Reshaping an antibody against a YcfA-like protein

The antibody covered a surface of the YcfA-like protein made of beta strands, a connecting loop and one side of a helix. Hydrophobic side chains lay there among charged ones, several of them basic.

The target sequence: MSKLSICDSKTMIKILMLLGFKELRQKGSHKFFINDKGLTTVIPVHNEDLTRGLIRKILKDINITIDEYEKLKKSI

The starting antibody Fv: VH: QVQLVQSGAEVKKPGSSVKVSCKASGGTFNKAIVSWVRQAPGQGLEYLGEVIPRYGETNYNKKFKGRVTITADKSTSTAYMELSSLRSEDTAVYYCAREEIFSRDEGQLDFYWGQGTMVTVSS VL: DVVMTQSPLSLPVTLGQPASISCRSSQSLKDSSGNTYLNWFQQRPGQSPRRLIYKVSNRESGVPDRFSGSGSGTDFTLKISRVEAEDVGVYYCMQVSSDYDTFGQGTKLEIK

Structure prediction before any mutation:
């Protein structure tokens, strides 16, 4: 069972960009992203690490596995 | 169309708390942000904070640090704002506002405001 | 905090004449992606506010084309090409930042 490693907002945004997501808008401290298939997710715009709970929700939104996430994170 | 209906007016004593509700109908609550903004008599608009019901993510104006709590109940499509340690300066109309966050067509999902809730803090 | 400063604070206008409202921010509102999330709201007497303009220059659905927004960086303007009686009210600019949203003080538009 792959262990979900933590990342910060900047790293998650880079992962989203690699997956073809683009910023849709910002509201308050959160940026909202969408891809060509209409999948959407949210990223806090702070320099702190994302919680594991939020990371799991983001991965579910963008339809990638923990293994795919870990591979993408390593490639950055 | 999205409609936001807020709870009724409240009169509170200094030092107490108030919890204002904002029930959304129409549109998908799970795709929204709900923000809270207040307006003291004769004054301008002041942002308090927001919640993203889909994630439970919040953001707060630091001026109200420790005094404001914003929550959402997805099962009832209702957002809440609780302000504690009330002072006379907190007398204001409190608005909720809802914005669609996951639409490419920003013009189809307008920014909607509730009717406002008057909160009066007096001894 | 990002401070938003509006001018004028009071704007008497003759029916049919143009109106212009300025909004300045204490720091650039352009984010790292090159976007600028500057909104304009209208509050008619006795009513809740409504959004007129988002992202500097985009009109909300149902907002007449006599309203236009412009600007960049720290300087932003709302223009009404021909003021009508229904335009009476208070106008607010609002910025979205990584900290929290802030409003300008408001500009009260009145028919003189």
């Amino acid at each position: 069972m792959s262990k979900l490693s933590i990342c910060d907002s900047k790293t998650m945004i880079k992962i989203l960009m690699l997956l073809g997501f683009k910023e849709l808008r910002q509201k308050g401290s959160h940026k909202f992203f969408i891809n060509d298939k209409g999948l959407t997710t949210v990223i806090p715009v702070h320099n702190e690490d994302l919680t594991r709970g939020l990371i799991r929700k983001i991965l579910k939104d963008i339809n990638i596995t923990i293994d795919e996430y870990e591979k993408l994170k390593k490639s950055i | 169309q999205v409609q936001l209906v807020q709870s009724g007016a409240e009169v509170k004593k200094p030092g107490s708390s108030v919890k204002v509700s904002c029930k959304a109908s129409g549109g998908t609550f799970n795709k929204a942000i709900v923000s809270w903004v207040r307006q003291a008599p004769g004054q301008g608009l002041e942002y308090l904070g927001e919640v993203i019901p889909r994630y439970g993510e919040t953001n707060y104006n630091k001026k109200f640090k420790g005094r404001v709590t914003i929550t959402a109940d997805k099962s009832t499509s209702t957002a809440y704002m609780e302000l504690s340690s009330l002072r006379s300066e907190d007398t204001a109309v409190y608005y909720c506002a809802r914005e669609e966050i996951f639409s490419r067509d920003e013009g189809q999902l307008d920014f909607y405001w509730g009717q406002g809730t008057m909160v009066t803090v007096s001894s | 905090d990002v401070v938003m400063t509006q001018s004028p604070l009071s704007l008497p206008v003759t029916l049919g004449q143009p109106a212009s409202i300025s909004c300045r921010s204490s720091q650039s509102l352009k984010d790292s992606s090159g976007n600028t999330y500057l909104n304009w709201f209208q509050q008619r007497p006795g009513q809740s506010p409504r959004r007129l303009i988002y992202k500097v220059s985009n009109r909300e659905s149902g907002v007449p084309d006599r309203f236009s927004g412009s600007g960049s960086g720290t300087d932003f303007t709302l223009k009404i090409s021909r003021v009508e009686a229904e335009d009476v009210g208070v106008y607010y600019c609002m910025q979205v930042s990584s900290d929290y949203d802030t409003f300008g003080q408001g500009t009260k538009l009145e028919i003189k």

All structures and effects on binding came from a computer model's predictions, not from measurement. Antibody residues are marked HC (heavy chain) or LC (light chain), and unmarked residues belong to the target. Numbering runs sequentially along each chain.

With asparagine in place of LC Val96 and threonine in place of LC Ser98, the binder was predicted to outperform the starting design. These CDR-L3 positions had rested against the target's Lys27 and Val45. Now their backbones hydrogen-bonded to Arg25 and Lys27, and neighbouring LC Asp99 engaged the stretch from Lys27 to Ser29, suggesting a better-seated loop. Both changes were kept.

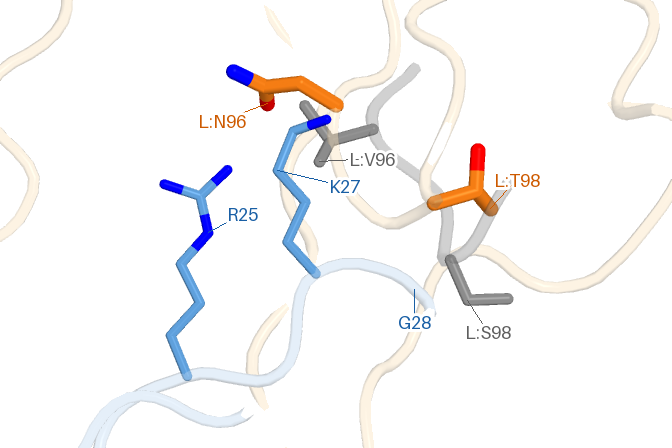
LC Val96 to asparagine and LC Ser98 to threonine near Arg25, Lys27 and Gly28, with the old binder overlaid on the new pose, old side chains gray, new ones orange and target residues blue. Each close-up shows one of several predicted models, with close polar atoms joined by dashes; the text goes by what most predictions agree on, which may be fewer bonds.

When glutamate went in place of LC Asn96 and proline in place of LC Thr98, predicted affinity held about level. The glutamate formed a salt bridge with Arg25 and the proline lay against Val45, but the loop lost backbone hydrogen bonds to Arg25 and Lys27. Gains and losses may have cancelled, and neither change was adopted.

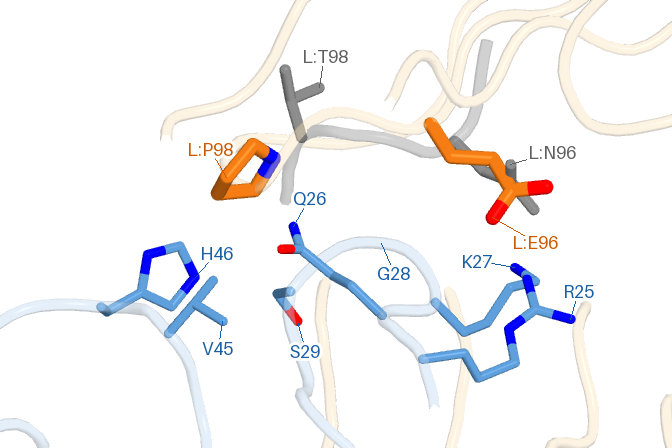
LC Asn96 to glutamate and LC Thr98 to proline near Arg25, Lys27 and Val45, with the old binder overlaid on the new pose.

With arginine in place of both LC Asn35 and LC Tyr37, the binder was expected to bind less avidly. In CDR-L1, LC Arg35 gained a hydrogen bond to the Leu24 backbone, but LC Arg37 put a positive charge beside Arg25, where the tyrosine had packed. Repulsion plausibly contributed, and the variant was dropped.

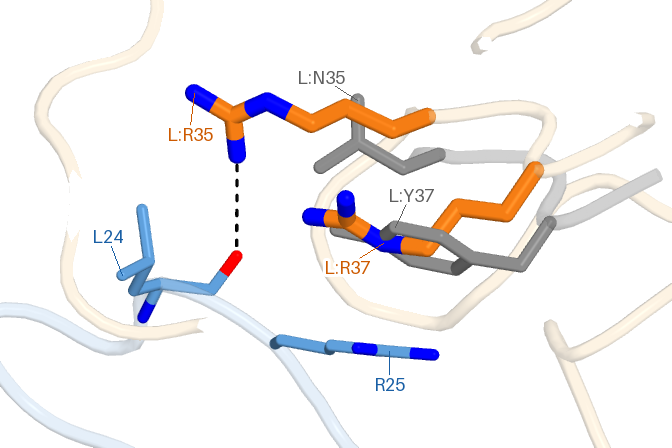
LC Asn35 and LC Tyr37 to arginine, beside Leu24 and Arg25.

With aspartate in place of HC Tyr55 and asparagine in place of LC Ser33, the modelled hold on the target was essentially unchanged. The CDR-H2 tyrosine had touched Val42, Lys57 and Asp61, whereas the shorter aspartate hydrogen-bonded to His30. The asparagine preserved the serine's bond to Glu23. New bonds from HC Lys31 to Thr40 perhaps offset the missing ring. The best design so far stood.

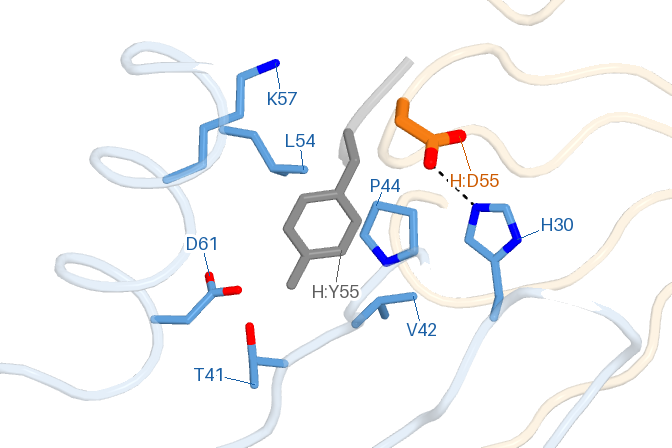
HC Tyr55 to aspartate, with His30, Val42, Lys57 and Asp61.

For phenylalanine in place of HC Tyr55, methionine in place of HC Glu57 and tryptophan in place of HC Phe102, the affinity prediction showed no real departure from the best design so far. HC Phe55 lacked the tyrosine's hydrogen bond to Asp61, and the methionine traded a bond to His30 for contact with Val42 and Leu54. In CDR-H3, the tryptophan still covered Phe32 and Thr40 while reaching Leu24, Phe33 and Val42. Broader contact brought no net gain, and none of the changes was kept.

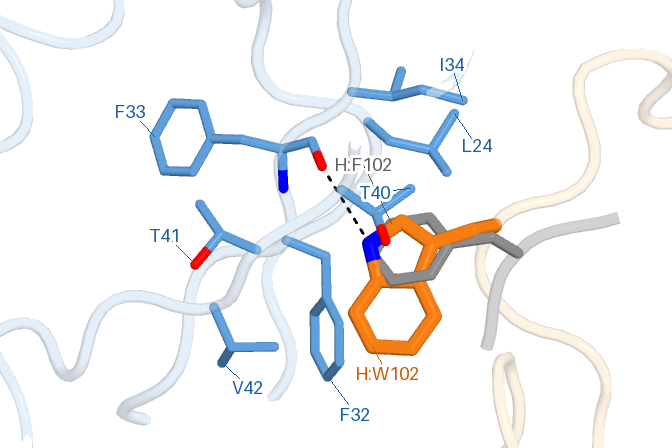
HC Phe102 to tryptophan, among Leu24, Phe32, Thr40 and Val42.

Next came valine in place of HC Glu50, tyrosine in place of HC Arg54 and arginine in place of LC Ser33. The predicted call was little effect on binding. The heavy-chain changes removed salt bridges to Lys27 and Asp61, though the tyrosine settled against Val42, Lys57 and Asp61 as HC Tyr55 lost contacts there. LC Arg33 touched Glu23 without the serine's hydrogen bond. This apparently even trade was not carried forward.

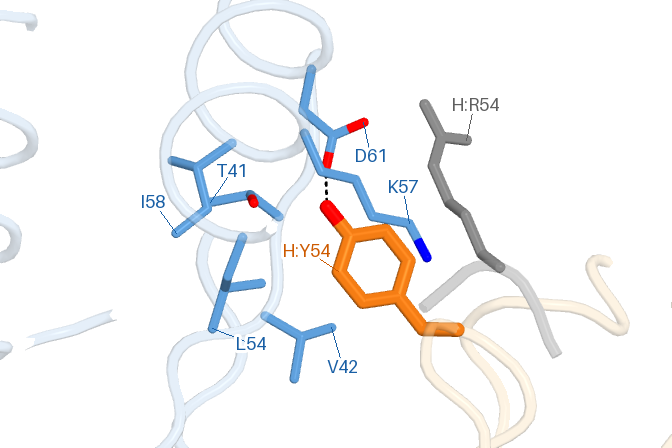
HC Arg54 to tyrosine, near Val42, Lys57 and Asp61.

With phenylalanine in place of HC Arg54, methionine in place of HC Tyr55 and leucine in place of HC Glu106, the binder outperformed the best design so far in the prediction. The phenylalanine gave up the Asp61 salt bridge to lie against Val42 and the helix residues Leu54, Lys57 and Asp61, largely the tyrosine's former ground. The methionine covered His30, Val42, Pro44 and Leu54, while the leucine reached Ile34 from a position with no stable contact before. Together they probably buried more nonpolar surface, and all were kept.

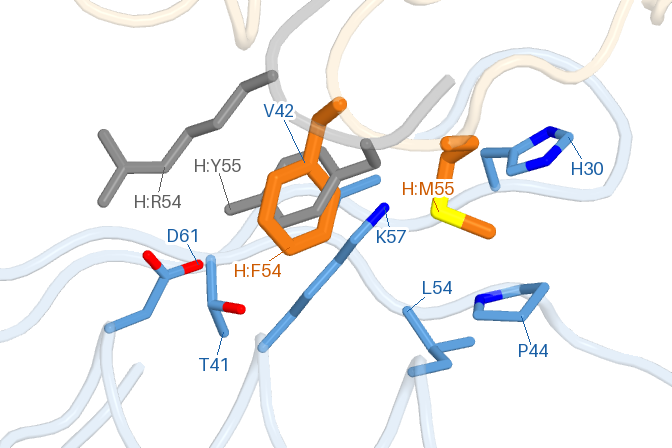
HC Arg54 to phenylalanine and HC Tyr55 to methionine, with His30, Val42, Pro44, Leu54 and Lys57.

When glutamate went in place of HC Ile101 and histidine in place of LC Asn96, predicted affinity fell sharply. The histidine retained the asparagine's contacts, and the glutamate still touched Arg25 and Phe32, even adding a salt bridge to the former. However, HC Phe102 came away from Phe33 and Ile34. Burying a charge beside Phe32 may have cost more than the bridge repaid. The variant was set aside.

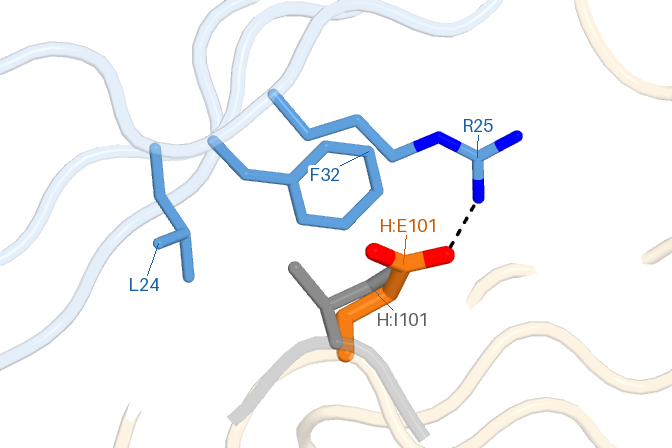
HC Ile101 to glutamate, beside Leu24, Arg25 and Phe32.

With leucine in place of HC Ile101 and phenylalanine in place of LC Tyr100, the binder was expected to bind far less avidly. The leucine kept Phe32 but lost Arg25, and HC Phe102 lost Phe33. Either light-chain ring only grazed Lys27. Isoleucine's branching may matter here, though such small shifts hardly explain so large a drop. Neither change was retained.

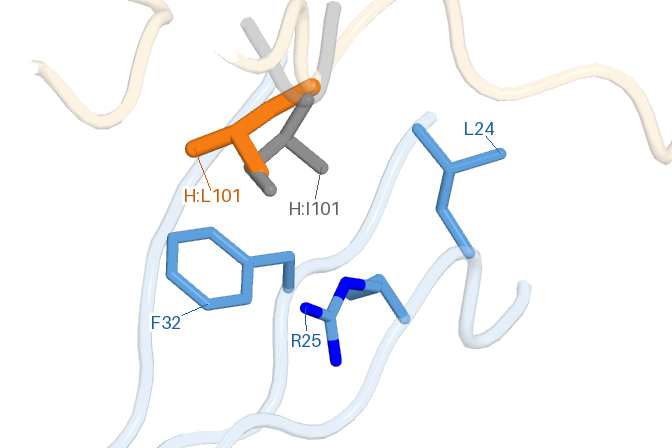
HC Ile101 to leucine, beside Leu24, Arg25 and Phe32.

With glycine in place of HC Ile52, tyrosine in place of HC Gly107 and asparagine in place of LC Thr98, the computed hold loosened greatly. Previously, HC Ile52 had lain against His30 and Phe32, HC Gly107 had skimmed Leu24, and the LC Thr98 backbone had bonded to Lys27. The model could not place this variant reliably, so its contacts and the cause of the loss remained uncertain. It was discarded.

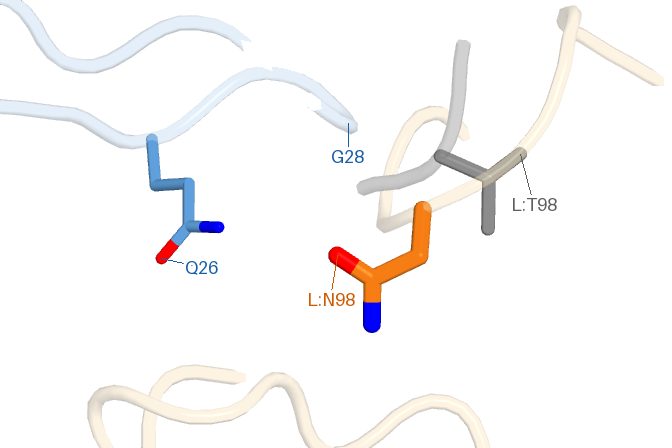
LC Thr98 to asparagine near Gln26 and Gly28, with the variant overlaid on the earlier design's pose.

For proline in place of HC Gly107, tyrosine in place of HC Leu109 and proline in place of LC Asn96, the prediction was a steep decline from the best design so far. The tyrosine lost most of the leucine's contact with Arg25, and LC Pro96 kept its backbone bond to Arg25 but left Lys27. HC Pro107, like the glycine, scarcely met Leu24. Proline restricts backbone shape, so loop strain was a possible cause. The changes were dropped.

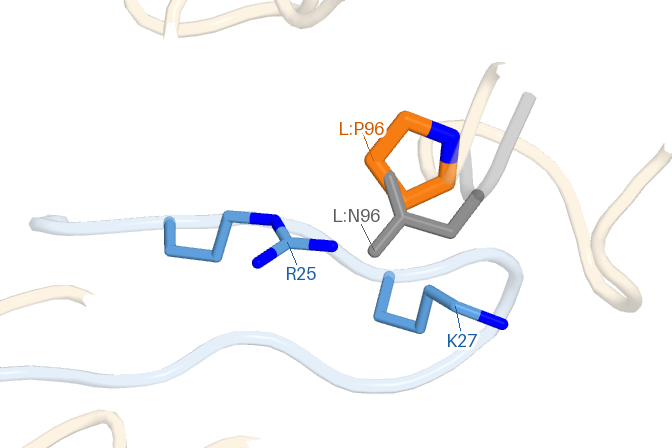
LC Asn96 to proline, next to Arg25 and Lys27.

Another variant had leucine in place of HC Phe102 and arginine in place of LC Tyr37. The predicted call was much reduced binding. The phenylalanine had spanned Leu24, Phe32, Phe33, Ile34 and Thr40, while the leucine merely brushed Leu24 and Ile34. The arginine again faced the like charge of Arg25. Either change could have done the damage, and neither was kept.

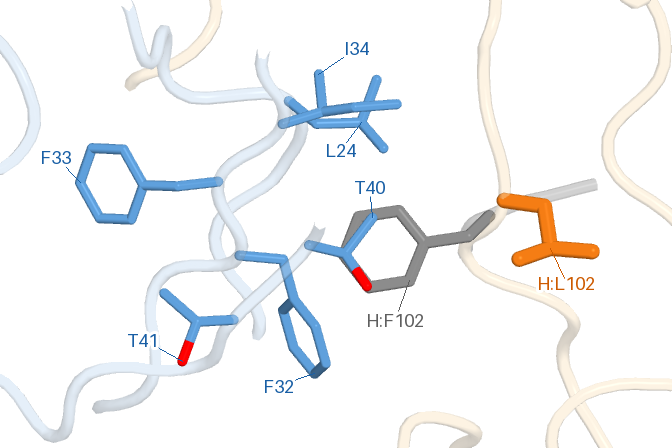
HC Phe102 to leucine, among Leu24, Phe32, Phe33, Ile34 and Thr40.

With isoleucine in place of LC Tyr37 and asparagine in place of LC Asp101, the binder was predicted to underperform the best design so far. The isoleucine still leaned on Arg25, but the asparagine reduced a salt bridge with Lys27 to a hydrogen bond. Losing the charge, the ring or both likely mattered, and the variant went no further.

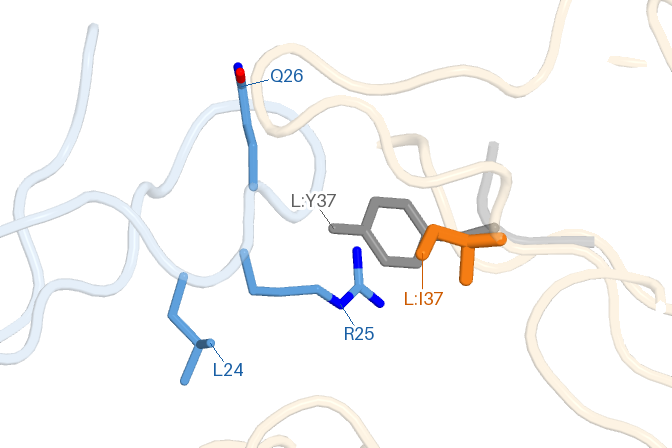
LC Tyr37 to isoleucine, near Leu24, Arg25 and Gln26.

When isoleucine went in place of HC Phe102 and methionine in place of HC Leu106, computed affinity fell. The methionine held on to Ile34 and added Asp36, but the isoleucine made no lasting contact with the strands the ring had covered. This again suggested that a smaller aliphatic side chain could not fill that space. Both changes were left behind.

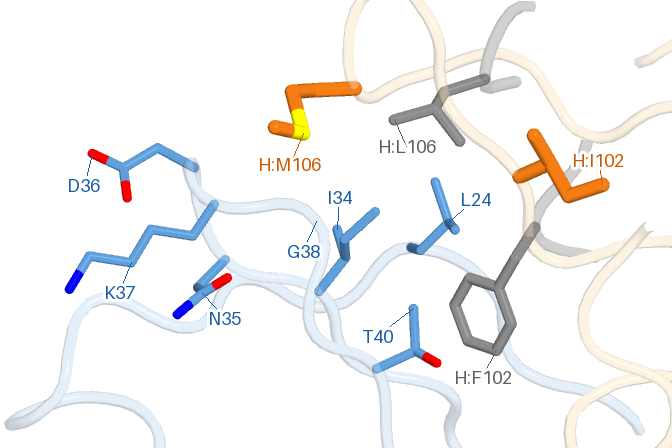
HC Phe102 to isoleucine and HC Leu106 to methionine, with Leu24, Ile34, Asp36 and Thr40.

With aspartate in place of LC Asn96 and leucine in place of LC Asp99, the binder was expected to bind much less avidly. LC Asp96 added a salt bridge to Arg25, but the leucine lost the hydrogen bonds to Lys27 and Ser29, and LC Thr98 also let go of Lys27. That polar network seemed worth more than a new charge pair. The variant was not adopted.

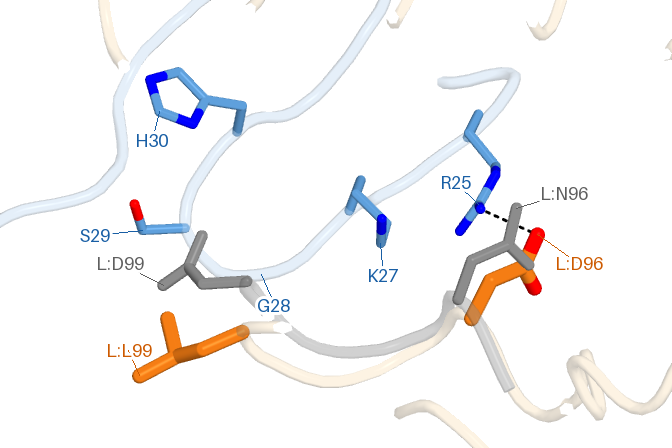
LC Asn96 to aspartate and LC Asp99 to leucine, with Arg25, Lys27, Gly28 and Ser29.

With leucine in place of HC Met55 and aspartate in place of HC Glu57, the modelled hold tightened. The leucine stayed against His30, Pro44 and Leu54 while giving up Val42. The aspartate kept the hydrogen bond to His30 and also packed against it. Shorter, less flexible side chains may have fitted more economically, though the contacts changed little. Both changes were kept.

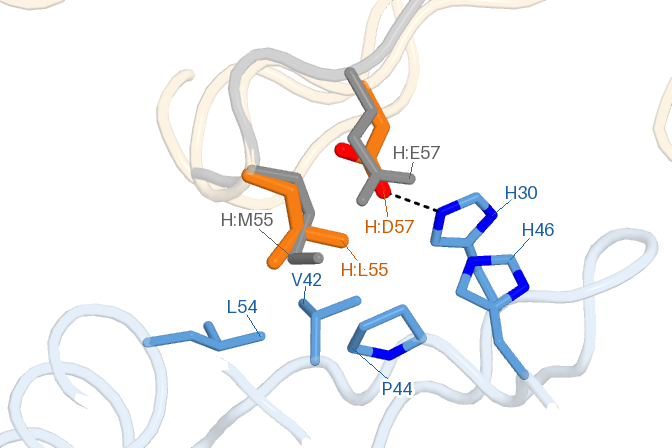
HC Met55 to leucine and HC Glu57 to aspartate, around His30, Val42, Pro44 and Leu54.

That variant was the best overall, with a confidently modelled interface and predicted binding far better than at the start. It carried HC Phe54, HC Leu55, HC Asp57, HC Leu106, LC Asn96 and LC Thr98.

The final sequence: VH: QVQLVQSGAEVKKPGSSVKVSCKASGGTFNKAIVSWVRQAPGQGLEYLGEVIPFLGDTNYNKKFKGRVTITADKSTSTAYMELSSLRSEDTAVYYCAREEIFSRDLGQLDFYWGQGTMVTVSS VL: DVVMTQSPLSLPVTLGQPASISCRSSQSLKDSSGNTYLNWFQQRPGQSPRRLIYKVSNRESGVPDRFSGSGSGTDFTLKISRVEAEDVGVYYCMQNSTDYDTFGQGTKLEIK

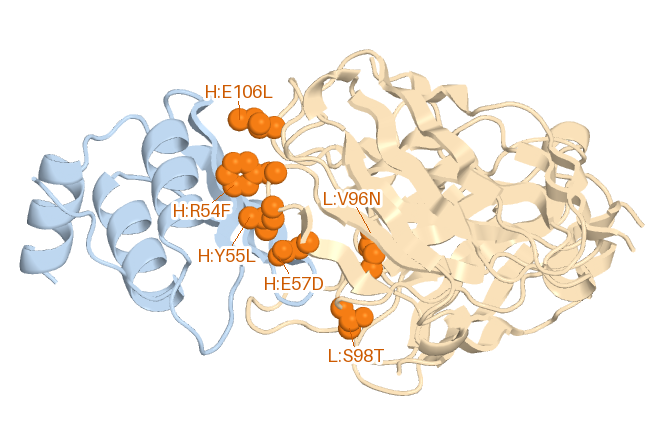
The whole final complex, with the target pale blue, the binder pale orange and side chains that differ from the start as orange spheres.

Because changes always came in groups, what this target wants at any one position is an inference. Across its strands and helix, the predictions favored hydrophobic coverage: an aromatic ring at HC 102 and isoleucines at HC 52 and HC 101 around Phe32, leucine at HC 106 on Ile34, and phenylalanine at HC 54 with leucine at HC 55 toward the helix. Aspartate at HC 57 suited His30, although HC 54, HC 55 and HC 57 all tolerated varied chemistry.

From Arg25 to Ser29, the predictions favored polar partners: backbone hydrogen bonds from CDR-L3 with asparagine at LC 96 and threonine at LC 98, aspartate at LC 99 for Ser29, and aspartate at LC 101 for Lys27, alongside tyrosine at LC 37 against Arg25. They disfavored variants that put a positive charge beside Arg25, shrank HC Phe102, replaced HC Ile101 or removed either of those CDR-L3 acids. No variant that added a salt bridge to Arg25 improved predicted binding, so the existing packing and hydrogen bonds appeared more worth protecting.